# Designing a nanobody against initiation factor IF-1

The target was translation initiation factor IF-1 from Roseibacillus persicicus, a small protein that helps bacteria begin protein synthesis. Its binding site was a surface of strands and adjoining loops, and the binder was a 122-residue nanobody. All structures and binding outcomes here were computer predictions, judged by a model's rating of the interface rather than by experiment.

Target sequence: MPTEPIVTTATVTEERDERTVYLALRNGKITLGHLAKAGLPLRPQLKPGAEVQVEMTSFDFEKARIVAVLKEAETNS

Starting nanobody: QVQLQESGGGLVQAGGSLRLSCAASGTILSSYSVGWYRQAPGKEREFVATIYISGVIIYADSVKGRFTISRDNAKNTVYLQMNSLKPEDTAVYYCAVARPSRGSPYYEYLYWGQGTQVTVSS

Structure prediction before any mutation:
């Protein structure tokens, strides 16, 4: 049972593969966002510009687990 | 043999505006993420804004609403429009070109410009 996860928000900057995307944190740092098996249904929403809620999976902030989509990407026209 | 050249810096009074340019030769800027960073004397370099290949734009909280990054592909140039300037914006501003690293999950910064000085007086 996780009792004190580090949870924050991030923006998808670019897609990478079927389980990962690049994320920008609020301070501009790039981190690797990944999906656990249970999170795979979120993958279609992870388009550039989407805002996501993440759990940092290490204290070095280089990797984050995507747990929710907070705002879908806007379509530019 | 990519070269980046910043321009547009100068001395301006608080509340004023400047537009910085980052022009590239030897590459096509639209193939990279292009970011602006700044460094004041005695301080660490600070992220300002980045425009990604996807078109996503990220700003530092300290500049949101005042600065606007844009890309002009016809001129192979990225701009930073700086409005409502404050003395704390005084720094040397650098542009940098980055892309996803082959073989790792991180971005690699490939090239940096020489910087342009921005000085905001009260």
């Amino acid at each position: 049972m996780p009792t004190e996860p580090i949870v924050t928000t991030a923006t998808v900057t670019e897609e990478r593969d079927e389980r990962t995307v690049y994320l920008a944190l609020r301070n501009g740092k790039i981190t690797l966002g990944h999906l656990a098996k249970a999170g795979l249904p979120l993958r279609p929403q992870l388009k550039p510009g989407a805002e996501v809620q993440v759990e940092m999976t290490s204290f070095d902030f280089e990797k984050a687990r995507i747990v929710a989509v907070l705002k879908e990407a806007e379509t530019n026209s | 043999q990519v070269q980046l050249q910043e321009s547009g810096g100068g001395l301006v009074q608080a509340g004023g505006s400047l537009r910085l340019s980052c022009a590239a030769s030897g590459t096509i800027l639209s193939s990279y993420s292009v970011g602006w960073y700044r460094q004041a004397p005695g301080k660490e370099r600070e992220f300002v804004a980045t425009i990604y290949i996807s078109g996503v734009i990220i700003y530092a909280d300290s500049v949101k609403g005042r600065f606007t990054i844009s890309r002009d592909n016809a001129k192979n140039t990225v701009y930073l429009q700086m409005n409502s300037l404050k003395p704390e914006d005084t720094a040397v501003y650098y542009c940098a070109v980055a892309r996803p690293s082959r073989g790792s999950p991180y971005y690699e910064y490939l090239y940096w410009g020489q910087g342009t000085q921005v000085t905001v007086s009260s």

Residues are numbered sequentially along each chain, not by an antibody scheme. In the starting model, the binder's CDR2 loop lay across target T11, T13, A24, I30 and P48. CDR3 met target Y22, I30, L32 and E62, while framework F47 rested against target N27 and G28. Every mutation was made in the binder, and each design was built on and compared with the baseline, meaning the best design up to that point.

## The surface around target I30 and Y22

Y52F gave a predicted gain. In CDR2, the tyrosine had rested against target T13 and I30, and phenylalanine kept both contacts while adding target A24. Removing the hydroxyl probably let the ring settle more comfortably on this largely nonpolar patch. The mutation entered the baseline.

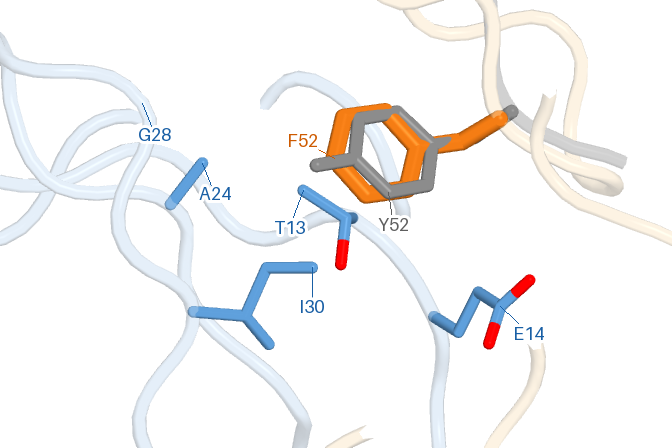
Y52F near target T13, E14, A24, G28 and I30, with the old side chain in gray, the new one in orange and target residues in blue. The close-ups each come from a single predicted structure, whose polar contacts are dashed; the discussion ignores those that don't recur across predictions.

S101T left the prediction essentially unchanged. This CDR3 serine only grazed target Y22, and threonine made no lasting contact, so the extra methyl group apparently had little to act on. The baseline kept S101.

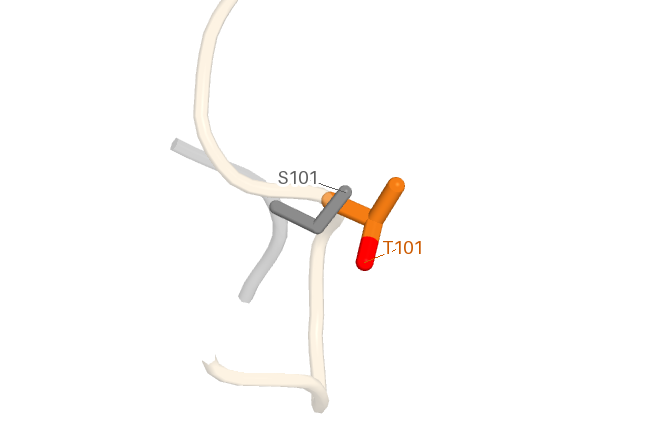
S101T, with no target residue close enough to be drawn.

Y107P ranked far worse. The CDR3 tyrosine had lain against target Y22 and I30 and hydrogen-bonded to target E14, whereas proline retained only the I30 contact. Losing the aromatic ring and its hydroxyl was the likely cost, and proline may also have constrained the loop unfavorably.

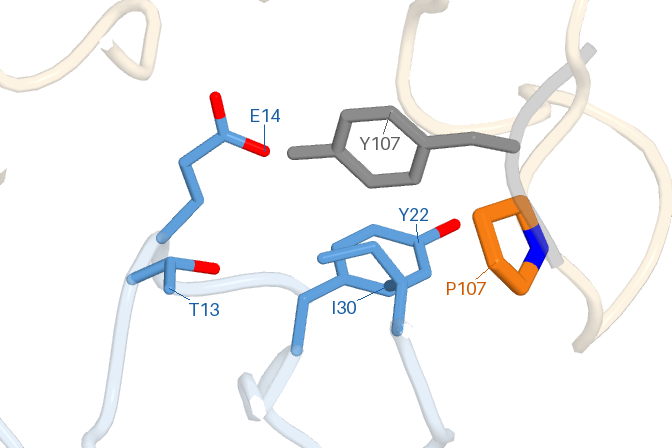
Y107P with target T13, E14, Y22 and I30.

P100I came out behind in the prediction. Both proline and isoleucine touched target Y22 from CDR3, so the contacts did not explain the difference. Proline restricts the backbone, and it may have helped hold the loop in a suitable shape.

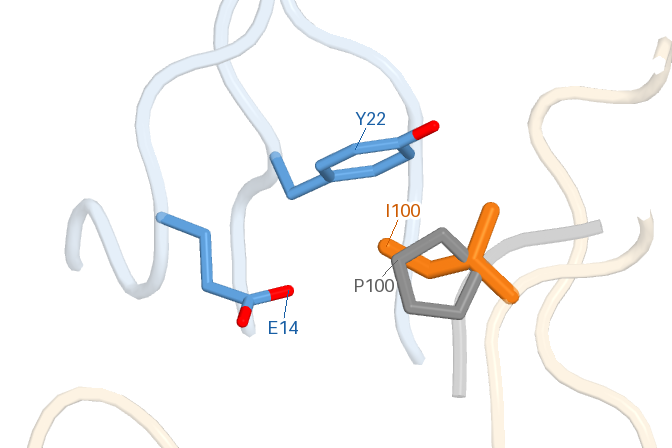
P100I beside target E14 and Y22.

## The margins of the interface and target E14

I53Y was inferior by the score. The CDR2 isoleucine had leaned on target E14 and hydrogen-bonded to it through the backbone. Tyrosine stayed in contact but lost that bond, which suggested that the ring sat less well beside the carboxylate. I53 was retained.

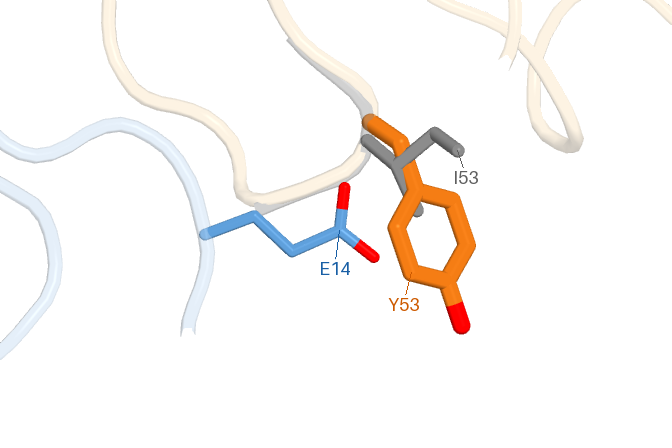
I53Y next to target E14.

L110Y came out ahead in the prediction. Neither residue at this CDR3 position made a persistent contact with the target, so any benefit was presumably indirect, perhaps through support of the loop. The baseline now carried Y52F+L110Y.

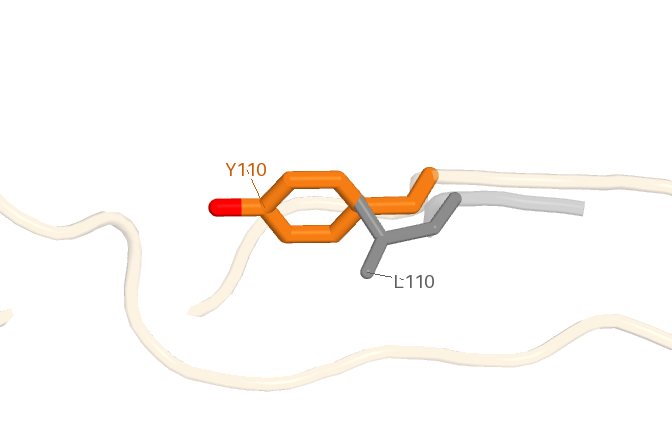
L110Y, with no target residue near enough to be shown.

Y107W brought a predicted loss. In this baseline the tyrosine lay against target Y22 and I30, and tryptophan preserved those contacts while also touching target E14. Wider contact was therefore not enough. The larger ring may have fitted less well, and it lacked the hydroxyl that had reached E14 in an earlier model.

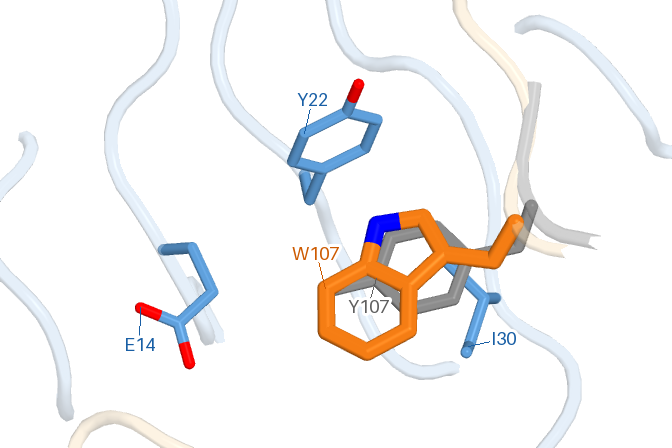
Y107W with target E14, Y22 and I30.

I58L ranked worse. The CDR2 isoleucine had sat against target T11 and A24, but leucine merely brushed target A24, L25 and G28. Elsewhere, binder S54 lost its backbone hydrogen bond to target E14, although Y107 gained a hydrogen bond to E14 and Y106 reached target K63. Since the two isomers are similarly hydrophobic, shape was the likelier cause.

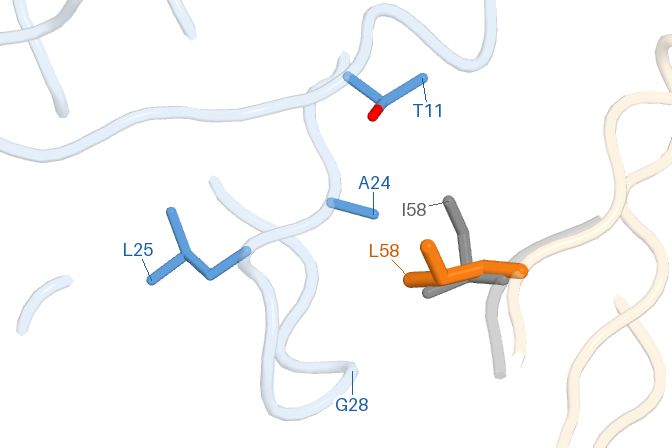
I58L among target T11, A24, L25 and G28.

## Ring side chains in CDR3 and CDR2

P100F+Y106A produced a large predicted loss. Phenylalanine extended the reach of position 100 from target Y22 to E14 and I30, while alanine gave up the contacts of Y106 with target L32 and E62. Backbone hydrogen bonds also vanished, from binder I53 and S54 to target E14 and from binder P105 to target Y22. Both loops seemed to have been disturbed, but this design could not apportion the cost between its mutations.

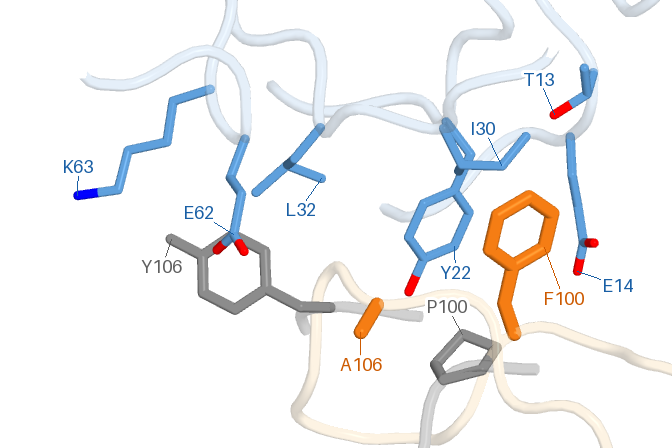
P100F+Y106A with target T13, E14, Y22, I30, L32, E62 and K63.

Y106V fell far behind in the prediction. Where tyrosine had spanned target L32 and E62, valine made only a glancing contact with target I30. Neighboring binder P105 picked up target E62 but lost its backbone hydrogen bond to target Y22. As a single mutation, this showed that position 106 mattered in its own right, probably because a short side chain could not cover the same surface.

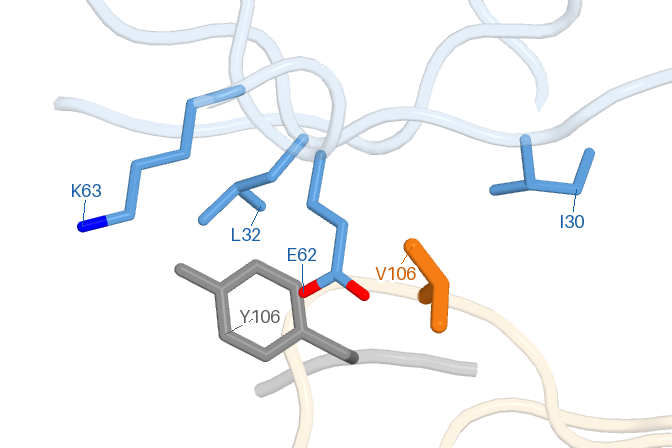
Y106V with target I30, L32, E62 and K63.

F52I+Y107F was far inferior by the score. In the baseline, F52 covered target T13, A24 and I30, and Y107 covered target Y22 and I30. The model could not place the variant reliably, so no new contacts could be read. Altering both rings that met I30 may have undermined the center of the interface, though neither mutation was tested alone.

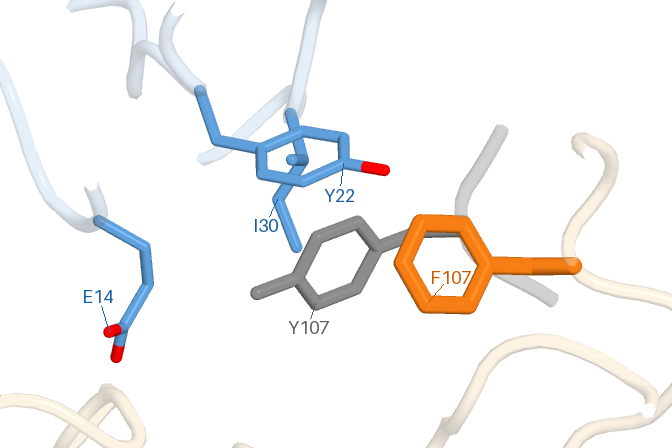
Y107F near target E14, Y22 and I30, with the variant laid onto the earlier design's pose.

P100T ranked far worse. Threonine still touched target Y22, and binder S104 formed a new backbone hydrogen bond to that residue. However, binder P105 lost its own bond to Y22, and I53 and S54 lost theirs to target E14. Together with P100I, this suggested that proline mattered more for organizing the loop than for simply touching Y22.

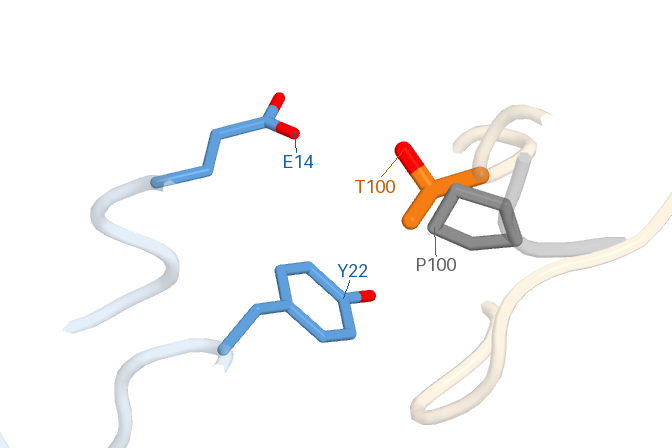
P100T beside target E14 and Y22.

## CDR2 along the target strands

V56L led to a large predicted loss. Valine had fitted against target T13 and P48, whereas leucine touched T13 and G49. Binder I58 lost contact with target A24, and the backbone bonds from I53 and S54 to target E14 disappeared. New contacts from binder Y106 to target K63 and from Y107 to E14 did not compensate. The longer side chain probably nudged CDR2 out of position.

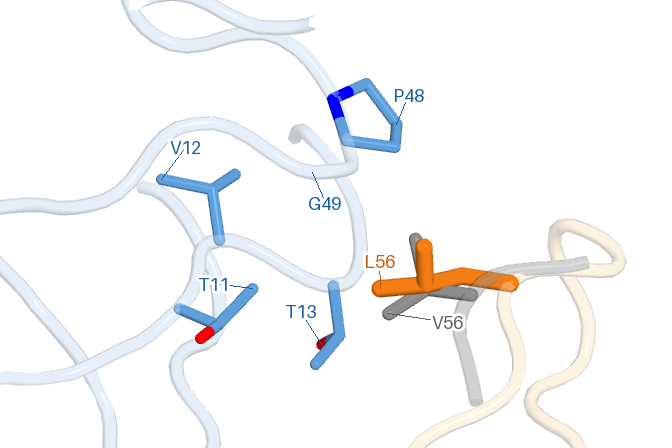
V56L with target T11, V12, T13, P48 and G49.

F52Y+I58T came out behind in the prediction. The restored tyrosine touched the same target residues as phenylalanine, while threonine kept target T11 but lost A24. Binder Y107 gained a hydrogen bond to target E14, and I53 and S54 lost their backbone bonds to it. The result agreed with the earlier preference for F52, so the effect of I58T itself remained uncertain.

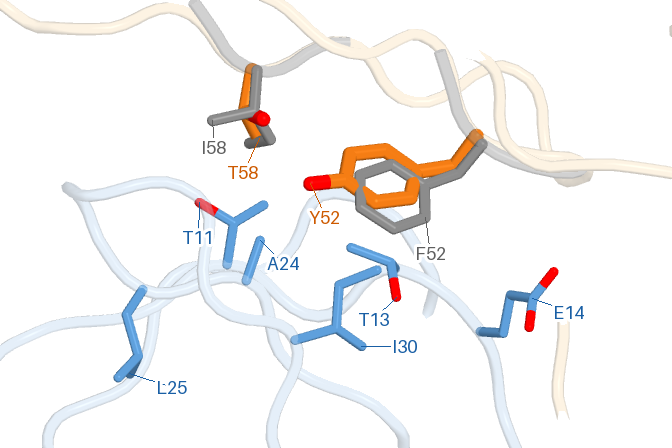
F52Y+I58T with target T11, T13, E14, A24, L25 and I30.

F52Q+I53L was far inferior by the score. The baseline had used F52 to cover target T13, A24 and I30, and the backbone of I53 to bond with target E14. The variant had no dependable modelled position on the target. Placing a flexible, polar glutamine on the nonpolar patch was a plausible cause, but its effect could not be separated from that of I53L.

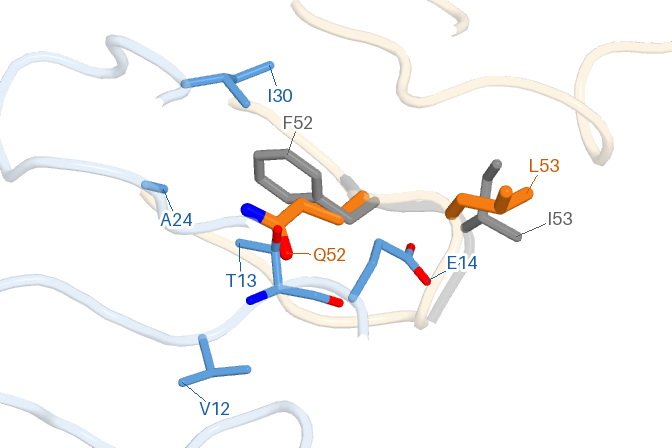
F52Q+I53L near target V12, T13, E14, A24 and I30, with the variant laid onto the earlier design's pose.

I53R+I58N gave a predicted gain. At position 53, a salt bridge from arginine to target E14 replaced the backbone hydrogen bond. Asparagine at 58 gave up target T11, kept A24 and hydrogen-bonded to the backbone of target L25. Binder Y106 also reached target K63 and Y107 bonded to E14, while S54 lost its backbone bond to E14. Both new side chains had found complementary polar partners, which plausibly explained the result, although neither could be credited alone. The pair joined the baseline.

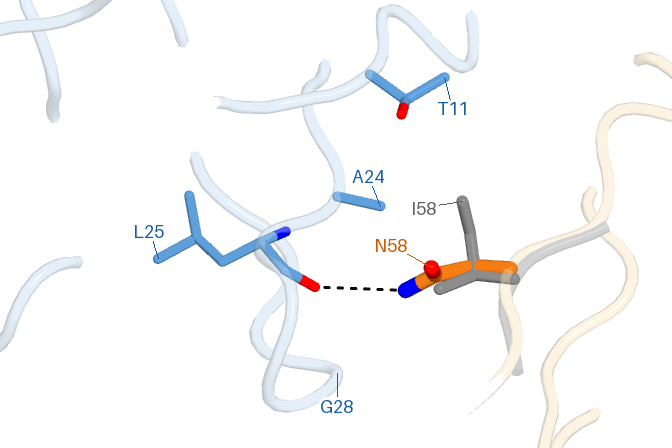
I58N among target T11, A24, L25 and G28.

## The resulting complex

The best design overall carried Y52F+I53R+I58N+L110Y. It ranked far better than the starting nanobody, and its interface was predicted with confidence. Framework F47 still rested against target N27 and G28, and the model also showed a salt bridge between framework D61 and target R26.

Final nanobody: QVQLQESGGGLVQAGGSLRLSCAASGTILSSYSVGWYRQAPGKEREFVATIFRSGVINYADSVKGRFTISRDNAKNTVYLQMNSLKPEDTAVYYCAVARPSRGSPYYEYYYWGQGTQVTVSS

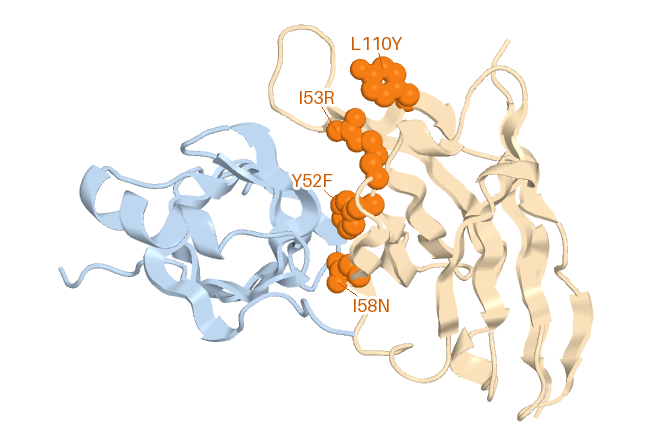
The whole final complex, with the target in pale blue, the binder in pale orange and side chains that differ from the start as orange spheres.

## What the target wants from a binder

The predictions favored aromatic coverage at the center of the site: binder F52 over target T13, A24 and I30, Y107 against target Y22 and I30, and Y106 across target L32, E62 and K63. The choice of ring mattered, since phenylalanine ranked above tyrosine at 52 and tyrosine above tryptophan at 107. Compact residues were preferred nearby, with V56 against target T13 and P48, and P100 against target Y22.

Around this center, the predictions favored polar side chains with specific partners. R53 facing target E14 and N58 facing the backbone of target L25 were supported as a pair. Tyrosine was also preferred to leucine at 110, despite making no steady target contact.

The changes to avoid, by these predictions, were shortening Y106, replacing Y107 or P100, placing tyrosine at 53, and using leucine at 56 or 58. Both double mutants that removed the ring at 52 also fared very poorly. An added contact was a weak guide on its own, because the hydrogen bond from binder Y107 to target E14 appeared in designs that ranked worse as well as in the best one.